The target is CheC, inhibitor of MCP methylation, from Clostridia.

Target sequence: MEDGVQTDLTELSDIQLDALKEIANIGAGNAATAFSQMLDRRIDMSVPKVDIMPLNEIPEILGGPESLIAGILVEVMGEIPGKILFALDEASAKRMTALLVDRRLNNVEEQTEEIQESTLKEMGNILTNSYLNALSRMTNLSSVPSVPGLAQDMAGAILEVAFLQVGYIGDYALVVETEFWDGKDKISGNFFFIPTPESLNKILSKLGVGQI

Starting minibinder sequence: MKEFLLNFVDKLEEKIDEMEENYPDFAEYIKDELKYVRKLIENGKLEEAQQELHDLYKEYKEKEQQ

The predicted pose of the binder on its target:
Amino acid sequence: MEDGVQTDLTELSDIQLDALKEIANIGAGNAATAFSQMLDRRIDMSVPKVDIMPLNEIPEILGGPESLIAGILVEVMGEIPGKILFALDEASAKRMTALLVDRRLNNVEEQTEEIQESTLKEMGNILTNSYLNALSRMTNLSSVPSVPGLAQDMAGAILEVAFLQVGYIGDYALVVETEFWDGKDKISGNFFFIPTPESLNKILSKLGVGQI
Amino acid sequence: MKEFLLNFVDKLEEKIDEMEENYPDFAEYIKDELKYVRKLIENGKLEEAQQELHDLYKEYKEKEQQ
Repeated sequence: MEDGVQTDLTELSDIQLDALKEIANIGAGNAATAFSQMLDRRIDMSVPKVDIMPLNEIPEILGGPESLIAGILVEVMGEIPGKILFALDEASAKRMTALLVDRRLNNVEEQTEEIQESTLKEMGNILTNSYLNALSRMTNLSSVPSVPGLAQDMAGAILEVAFLQVGYIGDYALVVETEFWDGKDKISGNFFFIPTPESLNKILSKLGVGQI
Repeated sequence: MKEFLLNFVDKLEEKIDEMEENYPDFAEYIKDELKYVRKLIENGKLEEAQQELHDLYKEYKEKEQQ
């Protein structure tokens, strides 16, 4: 049946789920600190939801397969290889870009595609490293992410590209709903980590032995 | 972020040390590149260090599979 591998992901233990929530909260705190330093102003973050879900449910989270999103794509290597997608709707992507442009005094204040791309990639890199660092601390599994790529298209198209190399039947994503708040404006996004099946089993095994 | 990347550099160096007997020229190459990655990290060029480290790990995995 199994070679030390947990194969039924719908039956997470309370310990595993609590550990995932703790990892997400630690990562969000680290990311908020990094964003606050980058923007020279307080950025708050919260994580309203952490879950594991099948890949085929992600399009609905993003507003349907025809919804236009900005997708920040990352390849993860090391002991837990996988793929990361951080997804923002168009309005959220514009608001995030505006925050960075306002911080960079005397820069061109128009929001060009080049400025938006570099801003979103930087945000994605901060989020990715913050969450992977938190995961590494909890599991003692090390990783290194690629520099992010950006795709702006319909959610269905981006999901197809991001997940083509995941060869696991019943593929699952670790989902962290993420909210940013700079006082009055709220920016929302969804962080998806799609580990290889071996990586997911390693993570859950480490969380299942009570290392919390 | 500096500590996260330095920890991965340390772990990759350990793996390269293990393969040095069998692949001395490759191990020397990676170790030299990792010295440069450490300098990038020390100079605060964390994104460059991250990309180099990701690429070096990919080269290591390809070599390990030979």

All structures and binding effects described here come from computation, not measurement.

Q: What happens with H to F at position 54? In the binder's third helix, H54 hydrogen bonds to the backbone of the target's E75 and rests against M77, V144, P145 and S146.

A: The edit is predicted to strengthen binding, and this mutant becomes the best design so far. F54 gives up the hydrogen bond but touches all the same residues. This largely nonpolar patch on the target's strands probably suits a hydrophobic ring better than a polar one.

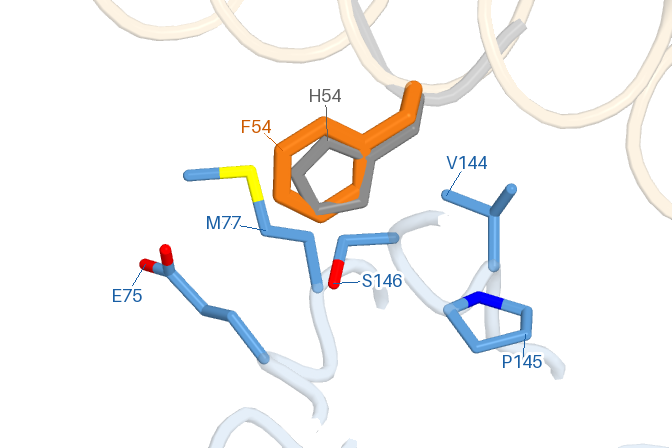
H to F at position 54, with the old side chain in gray, the new one in orange, and target residues E75, M77, V144, P145 and S146 in blue. The close-ups each come from a single predicted structure, whose polar contacts are dashed; only those that persist from model to model count as bonds in the text.

Q: What about L to I at position 53, where the binder's leucine leans on the target's V144?

A: This is expected to hurt, so L53 stays. The mutant has no reliably modelled pose to explain why, though isoleucine branches close to the backbone and is generally less comfortable in a helix.

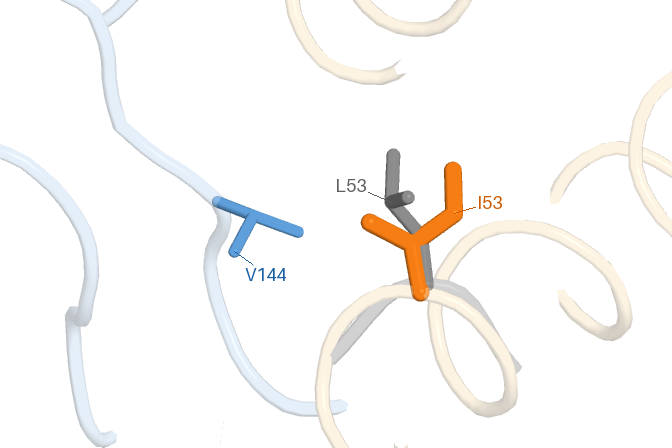
L to I at position 53, beside target residue V144.

Q: How does a mutant fare with both E to M at position 47 and K to E at position 61? The binder's E47 only grazes the target's N125 and V147, and K61 makes no lasting contact.

A: The pair is predicted to be highly advantageous, and both edits are carried forward. M47 settles against the target's E122, N125 and V147, while E61 just brushes its M77. The binder also gains a salt bridge from E3 to target R137 and a hydrogen bond from Q51 to the backbone of target V147, although K11 eases off target S142. Replacing a negative charge near the acidic E122 with a flexible, nonpolar chain plausibly helps, but this mutant cannot separate the two edits.

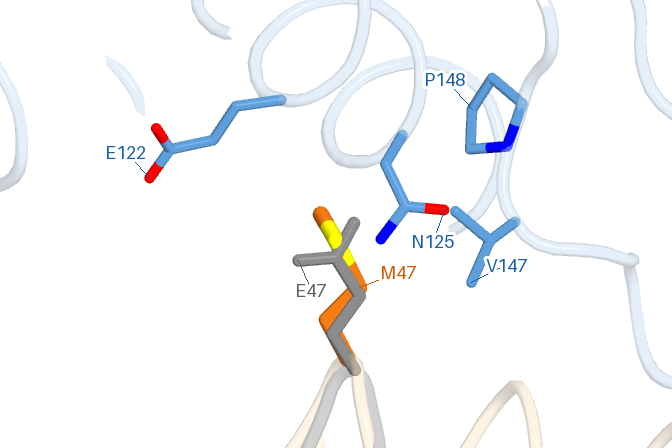
E to M at position 47, with target residues E122, N125, V147 and P148.

Q: What follows from F to L at position 54 together with E to Q at position 61? The binder's F54 covers the target patch around M77 and V144, and E61 lightly touches M77.

A: Binding is predicted to weaken sharply, and neither edit is kept. No dependable pose emerges. Losing the ring's broad surface seems the likelier cause, though position 61 may share the blame.

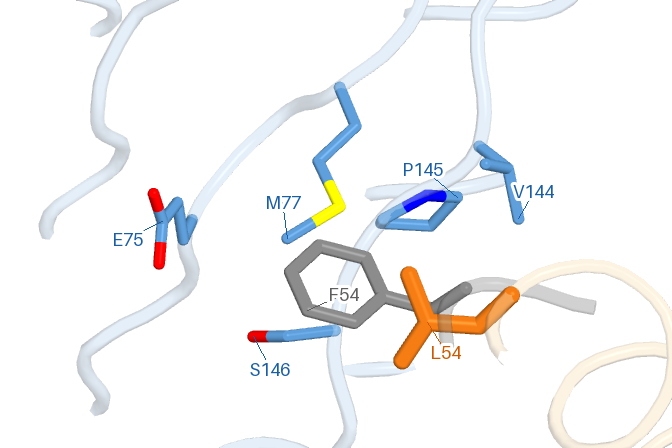
F to L at position 54, with target residues E75, M77, V144, P145 and S146.

Q: What does M to S at position 47 do? The binder's methionine lies against the target's E122, N125 and V147.

A: It is computed to be unfavorable, so M47 remains. Serine scarcely reaches target N125, and the binder's Q51 loses its hydrogen bond to the target backbone. This suggests that methionine's reach contributes in its own right.

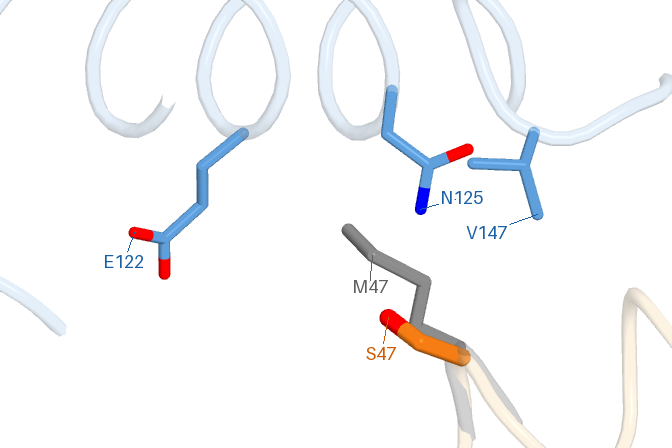
M to S at position 47, with target residues E122, N125 and V147.

Q: And M to V at position 1, where the binder's opening loop meets the target's N129?

A: The edit is predicted to be tolerated, with no clear change, and is not adopted. V1 still touches N129, so either nonpolar side chain seems to serve. The salt bridge between binder E3 and target R137 disappears at little apparent cost.

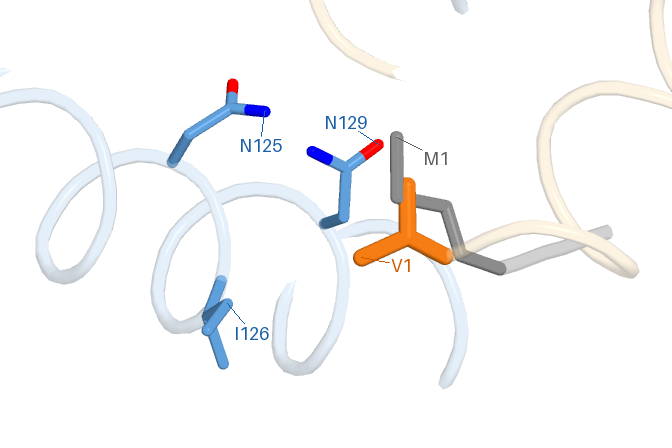
M to V at position 1, with target residues N125, I126 and N129.

Q: What is the effect of Y to M at position 57? The binder's tyrosine sits over the target's M77 and G78.

A: It is expected to reduce affinity, and Y57 is retained. M57 contacts target V144 instead, while the binder's E61 closes in on target M77. A flat ring probably covers the surface beside a glycine better than a slender chain can.

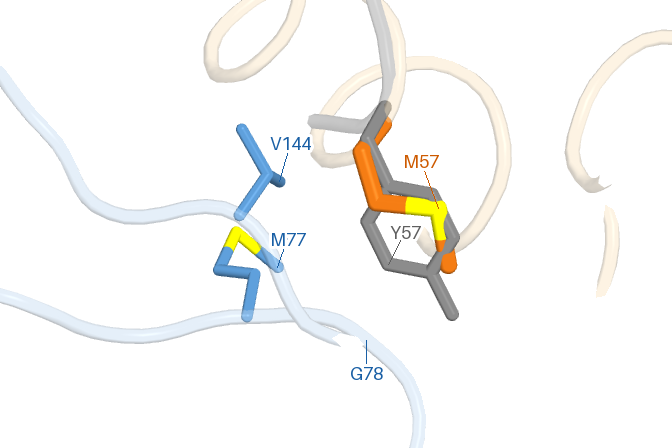
Y to M at position 57, with target residues M77, G78 and V144.

Q: In the binder's first helix, what comes of F to W at position 4 plus F to Y at position 8? F4 touches the target's N129, L132, N133 and P145, and F8 touches its G78, S142, S143 and V144.

A: This mutant is predicted to be severely damaging and is set aside. W4 keeps only target N129 and N133, and Y8 shifts to target P145. The binder's Y57 picks up target V144, but Q50 and L53 lose their packing and E3 loses its salt bridge. The larger rings may unsettle how the whole binder sits.

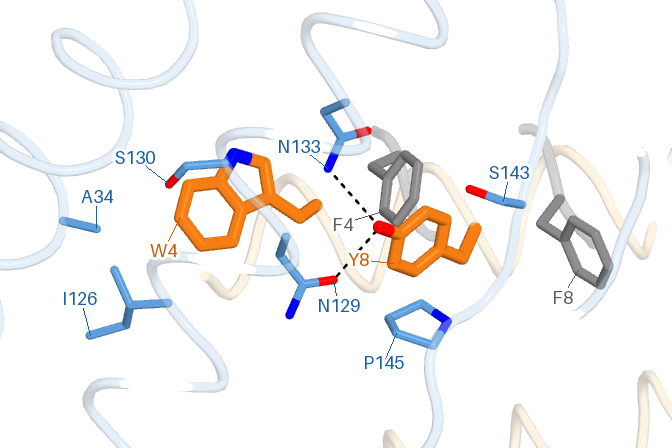
F to W at position 4 and F to Y at position 8, with target residues including N129, N133, S143 and P145.

Q: How about F to Y at position 8 alone, starting again from the ring that touches the target's G78, S142, S143 and V144?

A: The single edit is computed to be strongly unfavorable, so F8 stays. Y8 leaves target G78 and S142, reaches P145 and hydrogen bonds to N129. The binder's F4 slides off target L132 and gains N30 and S130, while binder Q50 and Q51 also lose contacts. The added hydroxyl apparently does not fit the original site, and a new hydrogen bond fails to pay for the rearrangement.

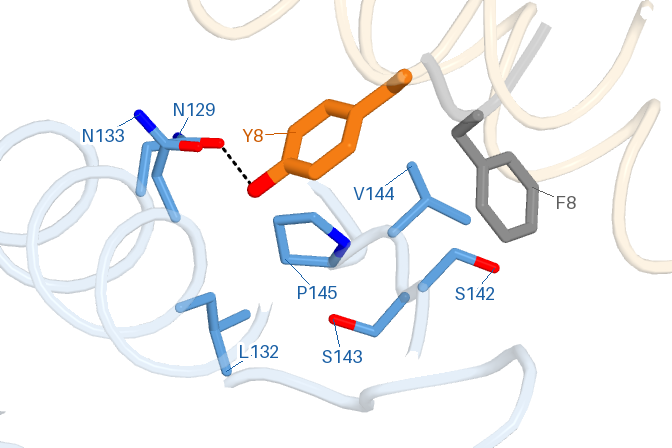
F to Y at position 8, with target residues including N129, S142, S143, V144 and P145.

Q: Where does F to N at position 54 lead? The binder's ring spans the target's E75, M77, V144, P145 and S146.

A: The edit is expected to hurt badly and is dropped. There is no trustworthy pose to inspect, but a small, polar amide is presumably a poor cover for this patch.

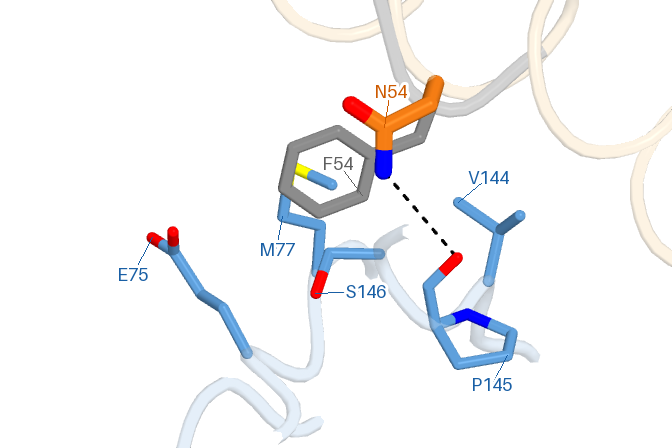
F to N at position 54, with target residues E75, M77, V144, P145 and S146.

Q: What if F to I at position 4 comes with F to N at position 8? The binder's F4 lies mainly along the target helix bearing L132, and F8 sits by target G78 and S142 through V144.

A: Together they are predicted to weaken binding, and both phenylalanines stay. I4 touches only target N133, while N8 contacts target V144 and hydrogen bonds to the backbone of S143. Among other shifts, the binder's Y57 trades target M77 for V144. The smaller side chains likely bury less surface, though their separate costs are unknown.

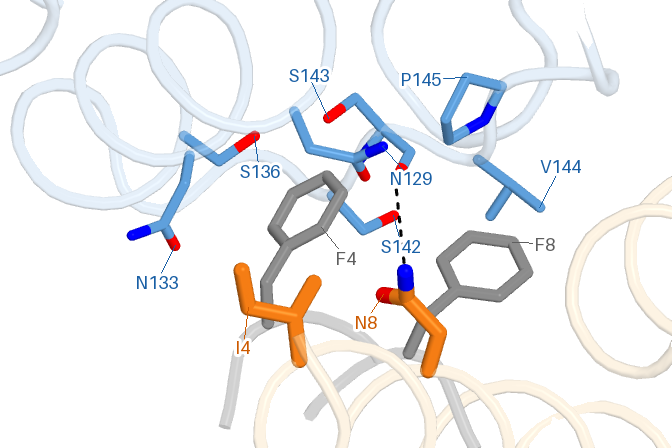
F to I at position 4 and F to N at position 8, with target residues including N129, N133, S143 and V144.

Q: How does F to W at position 54 turn out, given phenylalanine's contacts with the target's E75, M77, V144, P145 and S146?

A: Affinity is expected to be greatly reduced, so F54 is kept. Tryptophan touches the same residues, but the binder's L53 leaves target V144, Q51 loses its hydrogen bond and E3 its salt bridge. The bulkier ring may prop its neighbors away from the target.

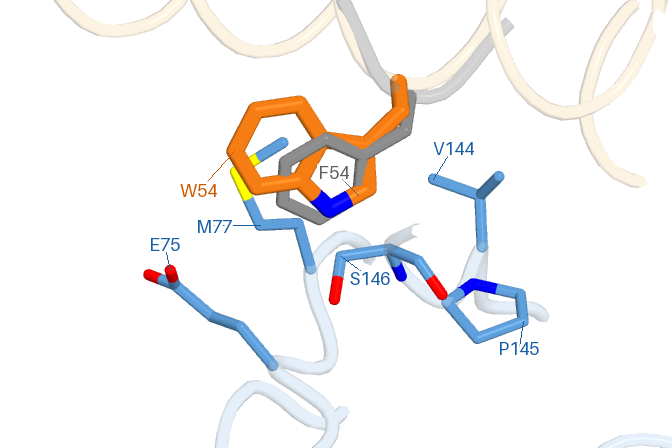
F to W at position 54, with target residues E75, M77, V144, P145 and S146.

Q: What happens with Q to P at position 51? The binder's glutamine rests on the target's V147 and hydrogen bonds to its backbone.

A: The edit is predicted to be damaging and is not kept. P51 still touches V147 but cannot donate the hydrogen bond, and the binder's M47 loses its hold on that residue. New contacts from binder F4 and K11 do not compensate. Proline probably distorts the third helix.

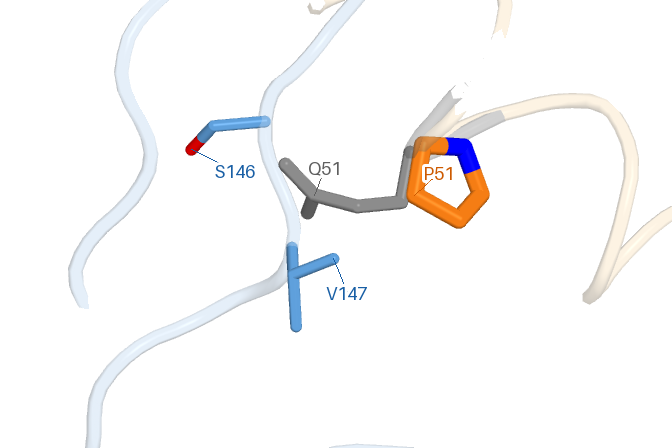
Q to P at position 51, with target residues S146 and V147.

Q: What about K to F at position 11? In the best design so far, this first-helix lysine only skims the target's loop residues E79 and S142.

A: This is expected to enhance affinity, and the mutant becomes the best design so far. F11 lies firmly against both residues, although the binder's E3 loses its salt bridge. A rigid ring likely offers steadier contact than a mobile lysine, even beside an acidic residue.

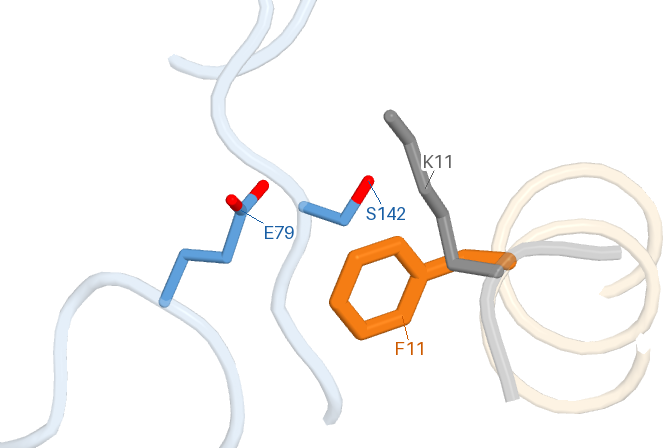
K to F at position 11, with target residues E79 and S142.

Q: What do Q to E at position 51 and E to R at position 52 do together? The binder's Q51 touches and hydrogen bonds to target V147, while E52 has no persistent partner on the target.

A: The pair is computed to be roughly neutral and is not adopted. E51 keeps the contact without the hydrogen bond, and R52 stays clear of the target. That bond therefore seems dispensable.

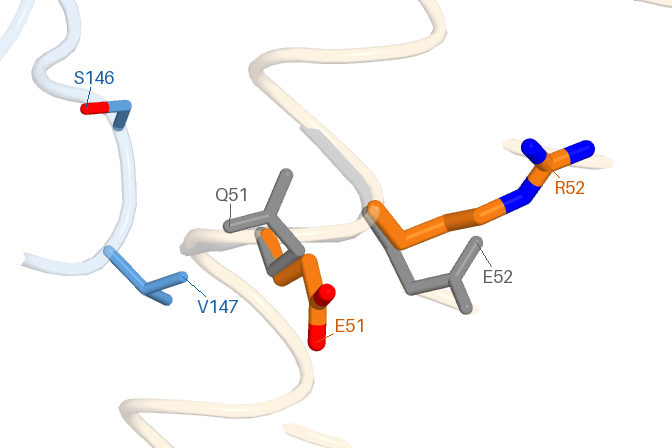
Q to E at position 51 and E to R at position 52, with target residues S146 and V147.

Q: How does D to E at position 55 fare, where the binder's aspartate makes no stable target contact?

A: It is predicted to be tolerated without clear gain, so D55 remains. E55 also stays off the target, which probably explains the indifference. Elsewhere, the binder's E3 regains its salt bridge and Q51 loses its hydrogen bond.

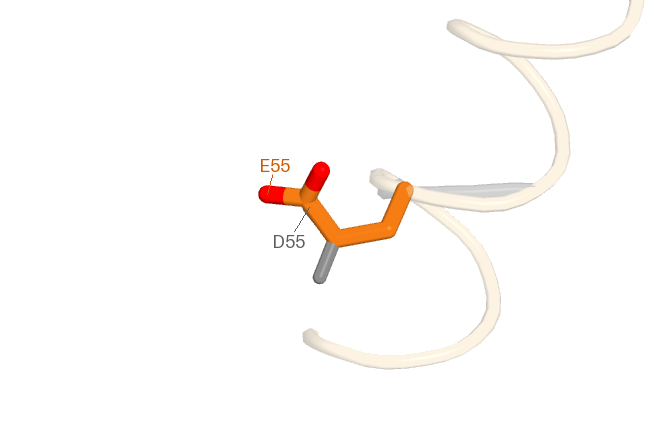
D to E at position 55, with no target residue near enough to be drawn.

The best design overall carries K to F at position 11, E to M at position 47, H to F at position 54 and K to E at position 61. Its interface is modelled with confidence, and the edits together are predicted to strengthen binding greatly over the start.

Final sequence: MKEFLLNFVDFLEEKIDEMEENYPDFAEYIKDELKYVRKLIENGKLMEAQQELFDLYKEYEEKEQQ

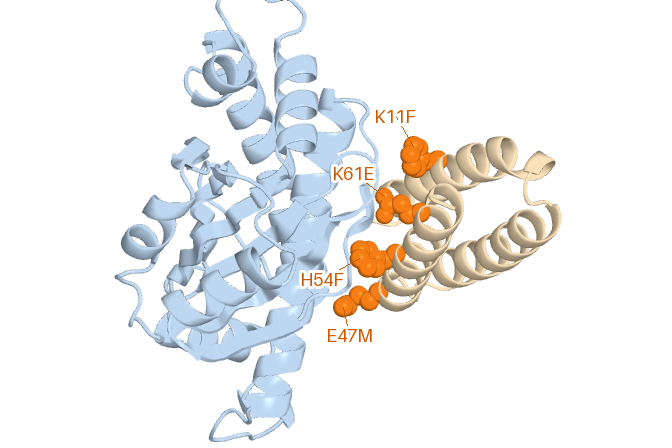
The whole final complex, with the target in pale blue, the binder in pale orange and the side chains that differ from the start as orange spheres.

Against CheC, the predictions favor well-fitted hydrophobic side chains on two binder helices. On the first, they favor phenylalanine at position 4 by target L132, at position 8 by target G78 and V144, and at position 11 by target E79 and S142. On the third, they favor a long, nonpolar M47 by target N125 and V147, L53 on target V144, F54 across the strand patch, and an aromatic Y57 over target M77 and G78. The binder's Q50 adds hydrogen bonds to target N125, N129 and the backbone of P145 and S146, though no mutant tests it.

Fit appears to matter more than bulk or any one polar bond that comes and goes in these mutants. The predictions argue against a larger ring or a small polar residue at position 54, tyrosine at position 8, and shrinking positions 4 and 8 together. They also disfavor serine at 47, proline at 51, isoleucine at 53 and methionine at 57, while leaving some freedom at positions 1, 52 and 55.